# Antibody recognition of a nonpolar surface on toluene monooxygenase

The antibody Fv in this study covered a largely nonpolar surface of toluene monooxygenase from Pseudomonadota. Strands and adjoining loops presented prolines, leucines and aromatic rings, with a few charged side chains nearby. All structures were computed models, and the binding outcomes were predicted from them rather than measured.

Target sequence: MALFPIIGRFEGDFVPHLCPVDTDDTMPVIAEKVAVHSVARRVPPNPDAQGYEVLVDGEVIAEDRTLGELNLAPLYWVDVRWKRA

Starting Fv: VH: QVQLQQSGPGLVKPSQTLSLTCGISGDPPPNSFLILNWLRQSPSRGLEWLGRTYINSNGQNDYAVSMKSRITINPDTSRNQFSLQLNSVTPEDTAVYYCARLEFSEEGEDMFVFDVWGRGTLVTVSS VL: QSVLTQPPSASGTPGQRVTISCSGSSSNSGRQLINWYQQVPGKPPKLLIYYDGTRSSGVSDRFSGSKSGTSASLAISGLQSEDEADYYCEAFDPRTRTWVFGGGTKLTVL

A model of the two together, with the target as the first chain:
Amino acid sequence: MALFPIIGRFEGDFVPHLCPVDTDDTMPVIAEKVAVHSVARRVPPNPDAQGYEVLVDGEVIAEDRTLGELNLAPLYWVDVRWKRA
Amino acid sequence: QVQLQQSGPGLVKPSQTLSLTCGISGDPPPNSFLILNWLRQSPSRGLEWLGRTYINSNGQNDYAVSMKSRITINPDTSRNQFSLQLNSVTPEDTAVYYCARLEFSEEGEDMFVFDVWGRGTLVTVSS
Amino acid sequence: QSVLTQPPSASGTPGQRVTISCSGSSSNSGRQLINWYQQVPGKPPKLLIYYDGTRSSGVSDRFSGSKSGTSASLAISGLQSEDEADYYCEAFDPRTRTWVFGGGTKLTVL
């Protein structure tokens, strides 16, 4: 497990964040680490959502994947949004 | 409040190695990291980003493509500092060199902008 | 890859409004954000405006930033003599994960 820097932006927020994450983090953990800076701040909560999705290069990443498995460069751009039904 | 303090020689001969050090003072919050950068400024090239290192992270250093073959940035966490080495310098490397960090916002948001800068070091490359 | 183009100089008299342009930002799904720095001679750059239009802490509301398409502007209203400085735009290119700066604009207050 190792600290790793990403740039995370939650859909609807205009502020991207420099997020410390861990190479062992799964996508739901990554999503929470990004969302905490945006939801209930610049992005309204969504009580109907079934959680979050993580996107890299426009593609949704499977929830059981870890950050380390993606082999991202440091400061890679990662998008997060409410999961779509 | 993080502060950056630069040191290093101001005159380097062509073909030698330019070496600068930037000291870091002030404590960042726990579970945070620092992304520390070197930049330079000359009348002919303006302001250029050279590269960065990641403190307290398993990230690799990143360098500008134009500098990649000649540049090394070394963190030294035991001394709270980081260094720049630029090999095989020419007079075109004459510039004011800055260390700078990505901003950590008091609103609890980490932002990737340069808001903390060292004072700058003029390095002249001349015979 | 991105090149940011600024006029090399700008001028105004005290009390006027001056704008400084920054053009040539590449479009990348709204991810290339423009930051602005002020540099007083003999000092390092100081962050003024980030993410296209947000003022840094302690920066006067006389400074504002805006962006339209691939062009960004820094506006200074109520021009004062201490605004005489060099101004740089800057962008992070998320494809290469590098920073690119404009050539700078020297603002003279007449």
């Amino acid at each position: 497990m190792a600290l790793f820097p990403i740039i995370g932006r939650f859909e609807g927020d205009f502020v991207p964040h420099l997020c410390p994450v861990d190479t062992d983090d799964t996508m739901p953990v990554i999503a929470e680490k990004v969302a905490v800076h945006s939801v209930a701040r610049r992005v309204p909560p969504n009580p109907d959502a079934q959680g979050y999705e993580v996107l890299v290069d426009g593609e949704v990443i499977a929830e059981d994947r870890t950050l380390g498995e993606l082999n991202l460069a440091p400061l890679y751009w990662v998008d997060v949004r409410w999961k779509r039904a | 409040q993080v502060q950056l303090q630069q040191s290093g020689p101001g005159l380097v001969k062509p073909s030698q190695t330019l070496s600068l050090t930037c000291g870091i003072s002030g404590d960042p919050p726990p579970n945070s990291f620092l992304i520390l950068n070197w930049l330079r400024q000359s009348p002919s090239r303006g302001l250029e980003w050279l590269g960065r290192t990641y403190i307290n992270s398993n990230g690799q250093n990143d360098y500008a493509v134009s500098m990649k073959s000649r540049i090394t940035i070394n963190p030294d966490t035991s001394r709270n500092q980081f260094s720049l080495q630029l090999n095989s310098v020419t007079p075109e490397d004459t510039a004011v060199y800055y260390c700078a960090r990505l901003e950590f916002s008091e609103e609890g948001e980490d932002m990737f902008v340069f808001d903390v800068w060292g004072r700058g070091t003029l390095v002249t490359v001349s015979s | 890859q991105s090149v940011l183009t600024q006029p090399p100089s700008a001028s105004g008299t005290p009390g006027q409004r001056v704008t400084i342009s920054c053009s040539g930002s590449s479009s990348n799904s709204g991810r290339q954000l423009i930051n602005w720095y002020q540099q007083v001679p003999g000092k390092p750059p100081k962050l003024l405006i980030y993410y296209d239009g947000t003022r840094s802490s302690g920066v006067s509301d006389r400074f504002s930033g805006s962006k339209s398409g691939t062009s960004a502007s820094l506006a200074i209203s109520g021009l004062q003599s201490e605004d005489e400085a060099d101004y740089y735009c800057e962008a992070f290119d998320p494809r290469t994960r590098t920073w690119v700066f404009g050539g700078g604009t020297k603002l003279t207050v007449l």

Residues are numbered sequentially along each chain. Those marked heavy or light belong to the antibody, and all others to the target. Each variant was compared with the reference, the best design up to that point.

## 1. Heavy 52, 54 and 109

The heavy chain received aspartate in place of Arg52, serine in place of Tyr54 and leucine in place of Glu109. The arginine had touched target Leu75, and the tyrosine Pro5, Pro74 and Leu75. The glutamate had met His17 and formed a salt bridge with Arg42.

The predicted interface was much less stable, and the variant was set aside. No reliable pose emerged, although lost packing and charge pairing were possible causes.

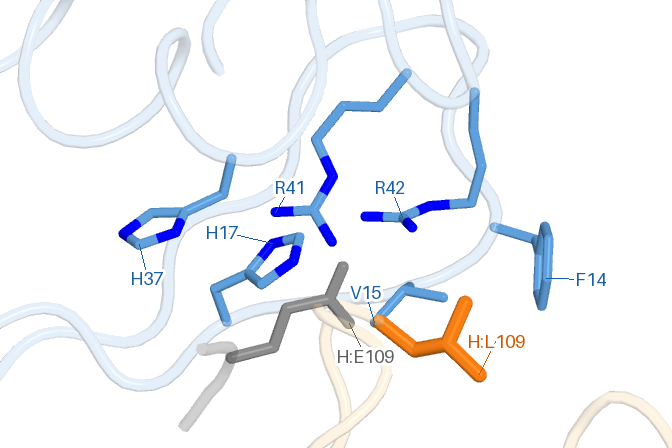
Leucine (orange) in place of heavy Glu109 (gray), overlaid on the reference pose, with target Phe14, Val15, His17, His37, Arg41 and Arg42 in blue. The close-ups each come from a single predicted structure, whose polar contacts are dashed; the discussion ignores those that don't recur across predictions.

## 2. Heavy 34 and 109

Phenylalanine stood in place of heavy Leu34, which had no persistent contact, and aspartate in place of heavy Glu109, the partner of target His17 and Arg42.

All told, predicted binding was about the same, and the reference remained. The phenylalanine found no partner, while the aspartate paired with Arg41, perhaps exchanging one salt bridge for an equivalent.

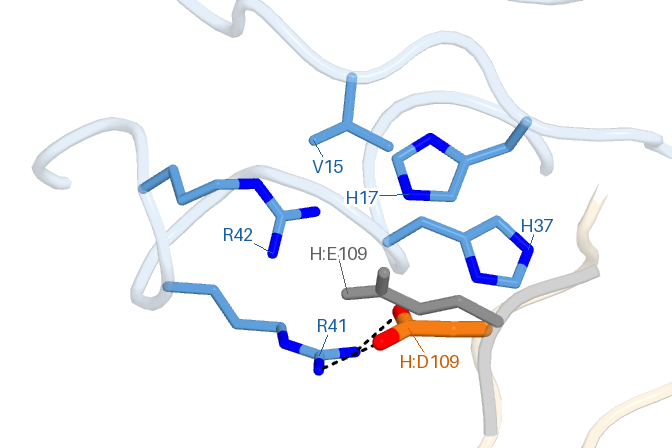
Aspartate in place of heavy Glu109, near target His17, Arg41 and Arg42.

## 3. Heavy 59

Here leucine was examined in place of heavy Gly59, which had only grazed target Pro74.

Predicted binding was enhanced, and the variant became the reference. The leucine lay against Phe4, Pro5 and Pro74, probably burying nonpolar surface that glycine could not reach. The backbone of light Gly30 also gained a hydrogen bond to target Arg9.

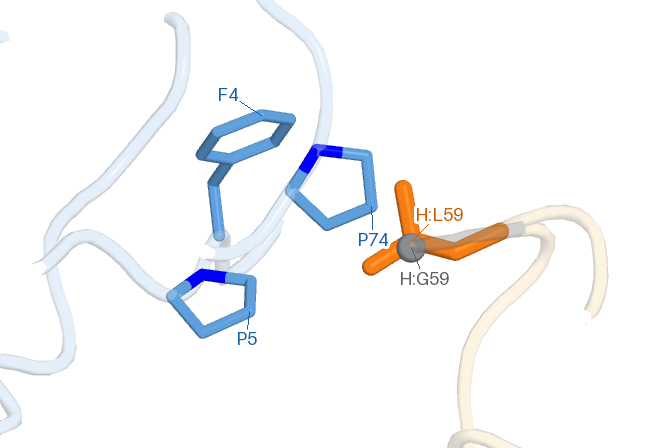
Leucine in place of heavy Gly59, with target Phe4, Pro5 and Pro74.

## 4. Heavy 112 and light 92

This variant carried isoleucine in place of heavy Phe112 and valine in place of light Phe92. Both rings had rested on target Ile7.

The modelled interface was far less stable, and neither substitution was kept. The isoleucine reached Ile7 and Pro16, but the valine lost contact, as did light Gly30 its bond to target Arg9. New packing elsewhere on Leu75 apparently could not compensate.

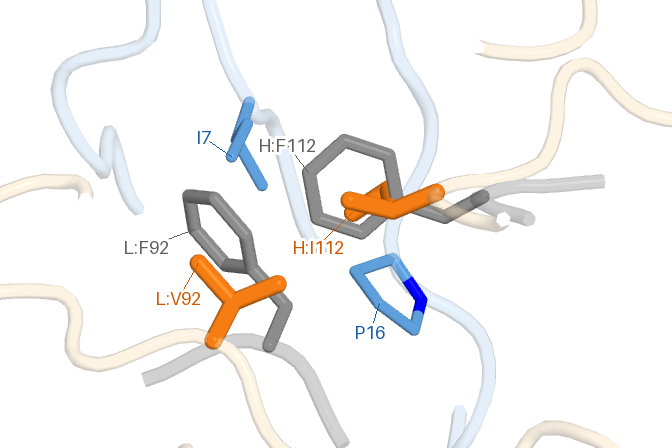
Isoleucine in place of heavy Phe112 and valine in place of light Phe92, with target Ile7 and Pro16.

## 5. Heavy 30, 106 and 112

Serines stood in place of heavy Pro30 and heavy Glu106, neither in regular contact, and asparagine in place of heavy Phe112, which had touched target Ile7.

Overall, the variant was predicted to bind more strongly and became the reference. The asparagine met His17 and Leu18, and heavy Ser106 brushed target His37. Unchanged heavy Ser105 now touched His17 and hydrogen-bonded to the Leu18 backbone, suggesting that CDR-H3 had settled against this strand.

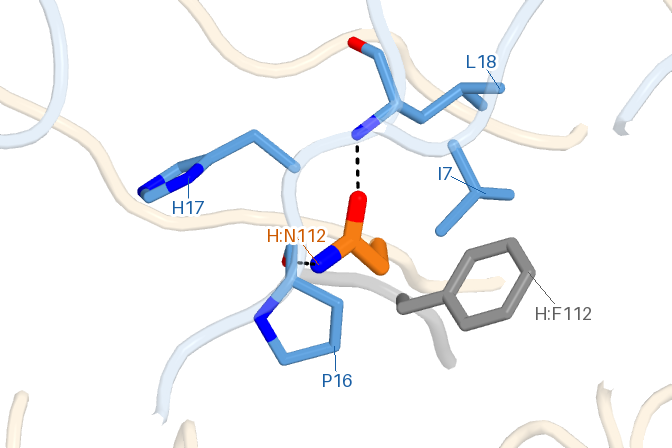
Asparagine in place of heavy Phe112, with target Ile7, Pro16, His17 and Leu18.

## 6. Heavy 54

Tryptophan was examined in place of heavy Tyr54, which had lain against target Pro5 and Pro74.

Predicted binding was greatly diminished, so tyrosine stayed. The larger ring kept both prolines and added Leu75, but heavy Ile35 lost target Pro5. The extra bulk may have disturbed neighbouring packing, though the contacts hardly explained so large a loss.

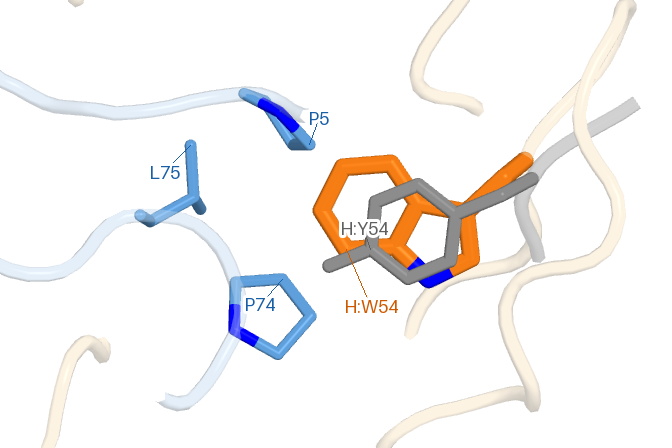
Tryptophan in place of heavy Tyr54, with target Pro5, Pro74 and Leu75.

## 7. Heavy 33, 106 and 111

The heavy chain took tyrosine in place of Phe33, aspartate in place of Ser106 and leucine in place of Met111. The phenylalanine had covered target Leu3, Phe4 and Pro5, while the serine had grazed His37 and the methionine Leu18.

The predicted interface was about as stable as before, and the reference stood. Tyrosine and aspartate made no lasting contact, and leucine skimmed target Val15 through Leu18. Heavy Phe104 lost packing, possibly offset by heavy Ile35 reaching target Leu75 and heavy Glu109 pairing with target Arg41 and Arg42.

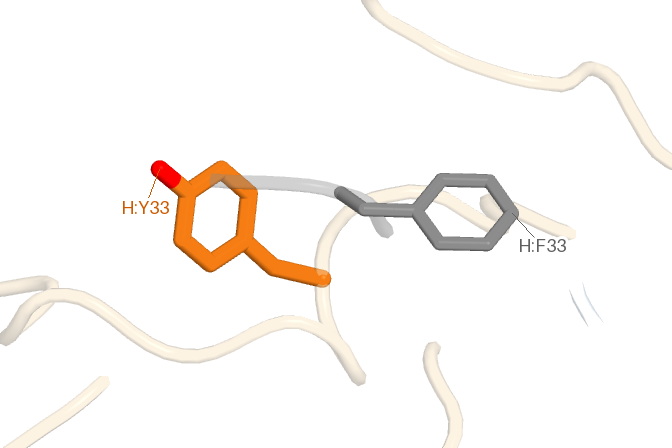
Tyrosine in place of heavy Phe33, with the reference overlaid on the new pose and no target residue close enough to draw.

## 8. Heavy 102, light 51 and 92

Tyrosine stood in place of heavy Leu102, lysine in place of light Tyr51 and glutamate in place of light Phe92. The originals had touched, respectively, target Leu18, Phe14, and both Ile7 and Trp77.

All told, the variant was predicted to bind far more weakly and was dropped. It could not be placed reliably. Charges facing nonpolar surface were a plausible cause, since burying them strips away their water.

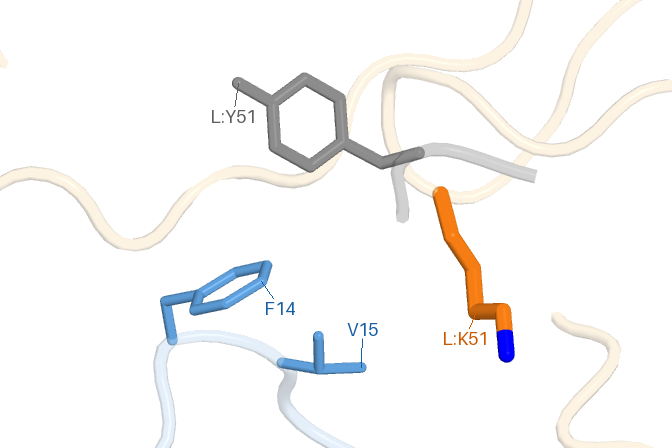
Lysine in place of light Tyr51, with target Phe14 and Val15.

## 9. Heavy 102 and 110, light 94

Aspartate was examined in place of heavy Leu102, valine in place of heavy Asp110 and tyrosine in place of light Pro94. The leucine had touched target Leu18 and the proline Trp77. The old aspartate had met Val15, hydrogen-bonded to His17 and paired with Arg41 and Arg42.

Predicted binding fell sharply, and the reference remained. The pose shifted, and of the new residues only valine held a contact, with Val15. Placing a charge near Leu18 may have contributed.

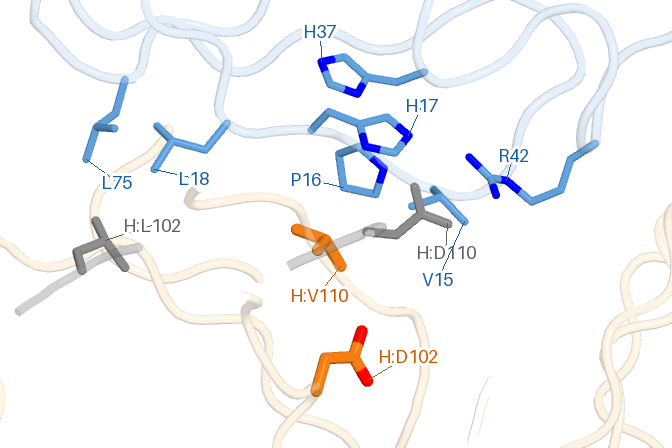
Valine in place of heavy Asp110 and aspartate in place of heavy Leu102, near target Val15, His17, Leu18 and Arg42.

## 10. Heavy 59 and 112, light 52

Methionine stood in place of heavy Leu59, tyrosine in place of heavy Asn112 and asparagine in place of light Asp52. The leucine had covered target Phe4, Pro5 and Pro74, and the old asparagine His17 and Leu18. The aspartate had lacked a consistent partner.

The modelled interface was less stable, and the variant was discarded. Methionine preserved the leucine's contacts, but tyrosine turned to Ile7, perhaps loosening the hold around Leu18. Light Phe92 gained target Leu75, while light Tyr51 lost target Phe14.

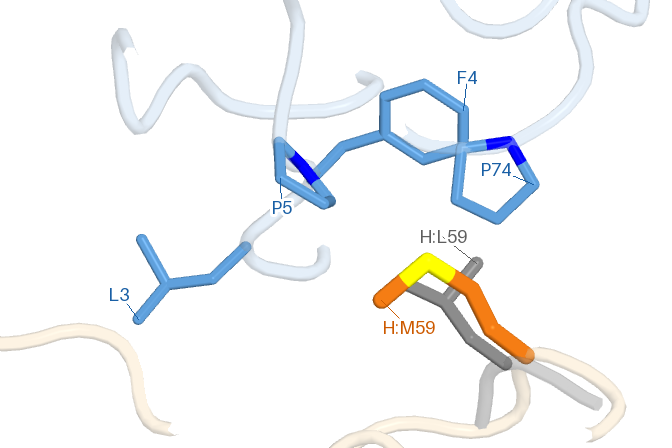
Methionine in place of heavy Leu59, with target Leu3, Phe4, Pro5 and Pro74.

## 11. Heavy 112

Phenylalanine returned, alone, in place of heavy Asn112, the neighbour of target His17 and Leu18.

The variant was predicted to bind more weakly, so asparagine stayed. The ring touched Ile7 and Leu18, and heavy Glu109 gained a salt bridge to target Arg41. However, heavy Leu102, heavy Phe104 and heavy Ser105 lost target Leu18, Cys19 and His17, respectively. Asparagine probably helped by letting the surrounding loop fit.

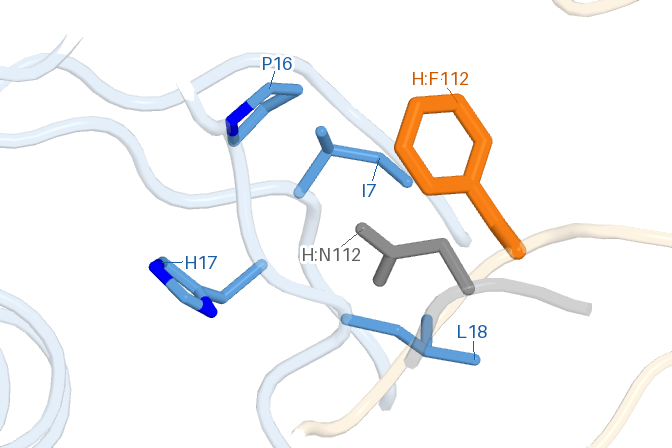
Phenylalanine in place of heavy Asn112, with target Ile7, Pro16, His17 and Leu18.

## 12. Heavy 33 and 35, light 97

Tyrosine was examined in place of heavy Phe33, threonine in place of heavy Ile35 and methionine in place of light Arg97. Between them, the heavy residues had covered target Leu3, Phe4, Pro5 and Leu18. The arginine had lain along Ala73, Leu75 and Tyr76 and hydrogen-bonded to the Pro74 backbone.

Predicted binding was greatly diminished, and nothing was retained. Without a dependable pose the cause stayed uncertain, although a methionine side chain cannot donate that hydrogen bond.

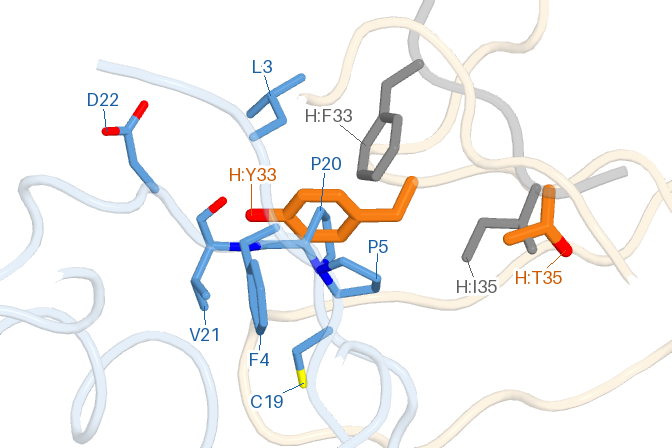
Tyrosine in place of heavy Phe33 and threonine in place of heavy Ile35, overlaid on the reference pose near target Leu3, Phe4, Pro5 and Pro20.

## 13. Heavy 110 and light 32

Serine stood in place of heavy Asp110, which had engaged target Val15, His17, Arg41 and Arg42, and asparagine in place of light Gln32, which had no stable contact.

The predicted interface was much more stable, and the variant became the reference. Serine rested on Leu18, while the asparagine remained unengaged. Heavy Phe104 gained target Leu3 and Phe4, and heavy Asn112 gained target Ile7, although some other packing on Phe4, Pro5 and Cys19 lapsed. Giving up the salt bridges may have freed CDR-H3 to cover nonpolar surface, but neither substitution was tested alone.

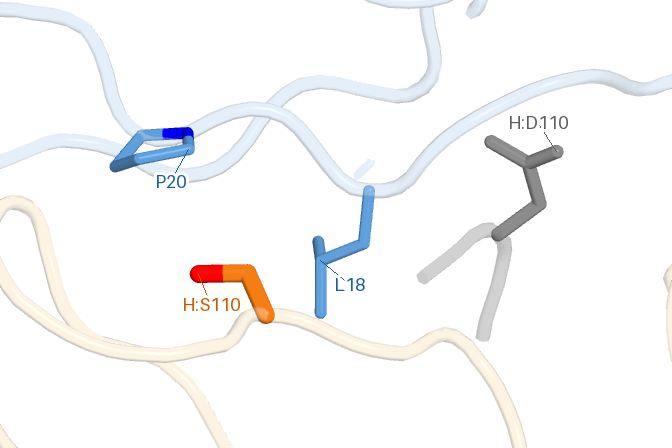
Serine in place of heavy Asp110, with the reference overlaid on the new pose beside target Leu18 and Pro20.

## 14. Heavy 105, 106 and 110

The heavy chain received tyrosine in place of Ser105, isoleucine in place of Ser106 and histidine in place of Ser110. These serines had, in order, grazed target Pro20, rested on it, and touched Leu18.

On balance, predicted binding was weaker, and the serines stayed. In a shifted pose, only histidine made contact, packing against Leu18 with a hydrogen bond between their backbones. Despite gains elsewhere, heavy Leu102 and heavy Phe104 lost packing, suggesting that the added bulk displaced the loop.

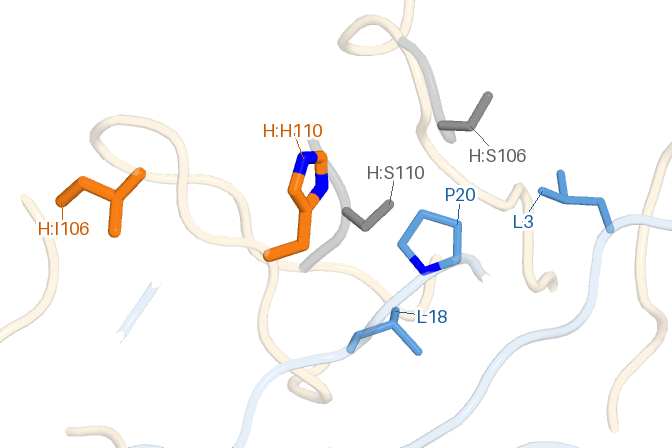
Histidine in place of heavy Ser110 and isoleucine in place of heavy Ser106, with target Leu3, Leu18 and Pro20.

## 15. Heavy 106, light 30 and 97

Alanine was examined in place of heavy Ser106, glutamine in place of light Gly30 and lysine in place of light Arg97. The serine had touched target Pro20, the glycine had brushed Arg9, and the arginine had held Ala73 through Tyr76.

Predicted binding was much diminished, and the reference stood. Alanine lost Pro20, glutamine only skimmed Arg9 and Trp77, and heavy Phe104 left target Leu3 and Phe4. Lysine kept Leu75 and Tyr76 but lacked the Pro74 hydrogen bond, so charge alone may not have sufficed.

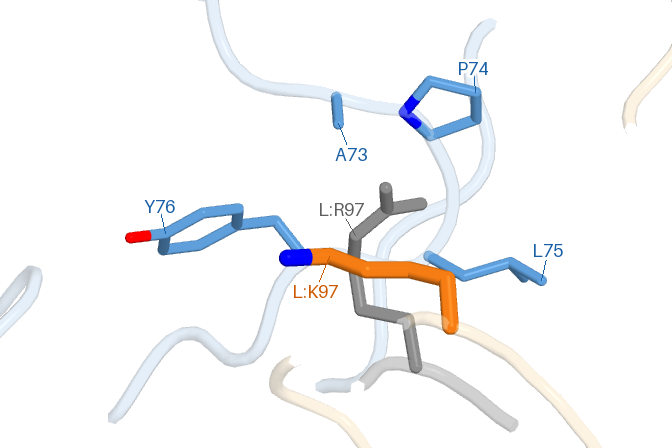
Lysine in place of light Arg97, with target Ala73, Pro74, Leu75 and Tyr76.

## The resulting interface

Variant 13 was the best design, predicted to bind far more strongly than the starting Fv. It carried Ser30, Leu59, Ser106, Ser110 and Asn112 in the heavy chain and Asn32 in the light.

Final Fv: VH: QVQLQQSGPGLVKPSQTLSLTCGISGDPPSNSFLILNWLRQSPSRGLEWLGRTYINSNLQNDYAVSMKSRITINPDTSRNQFSLQLNSVTPEDTAVYYCARLEFSSEGESMNVFDVWGRGTLVTVSS VL: QSVLTQPPSASGTPGQRVTISCSGSSSNSGRNLINWYQQVPGKPPKLLIYYDGTRSSGVSDRFSGSKSGTSASLAISGLQSEDEADYYCEAFDPRTRTWVFGGGTKLTVL

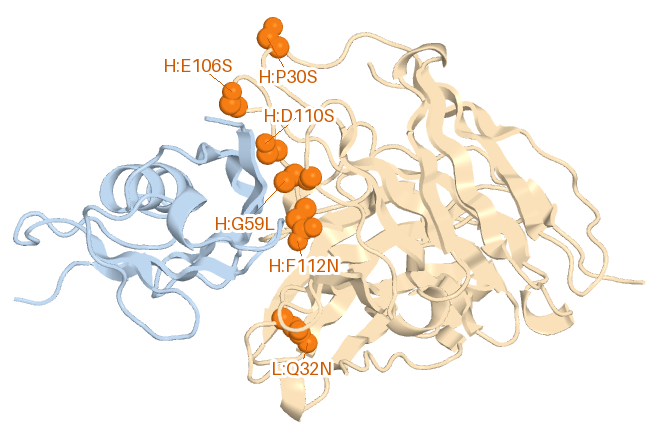
The final complex, with the target pale blue, the antibody pale orange and the substituted side chains as orange spheres.

The predictions favored nonpolar cover for target Leu3, Phe4, Pro5, Leu18 and Pro74, supplied by the heavy chain's Phe33, Ile35, Tyr54, Leu59, Leu102 and Phe104. Single substitutions supported leucine over glycine at heavy 59, tyrosine over tryptophan at heavy 54, and asparagine over phenylalanine at heavy 112. Combined substitutions pointed, less certainly, to small polar residues at heavy 105, 106 and 110, an aromatic ring at light 92 against target Ile7, and arginine at light 97 against the target Pro74 backbone.

The predictions disfavored variants that put new charges against nonpolar surface or crowded CDR-H3 with bulky side chains. Close packing across the strands appeared to matter more than salt bridges from that loop to target Arg41 and Arg42.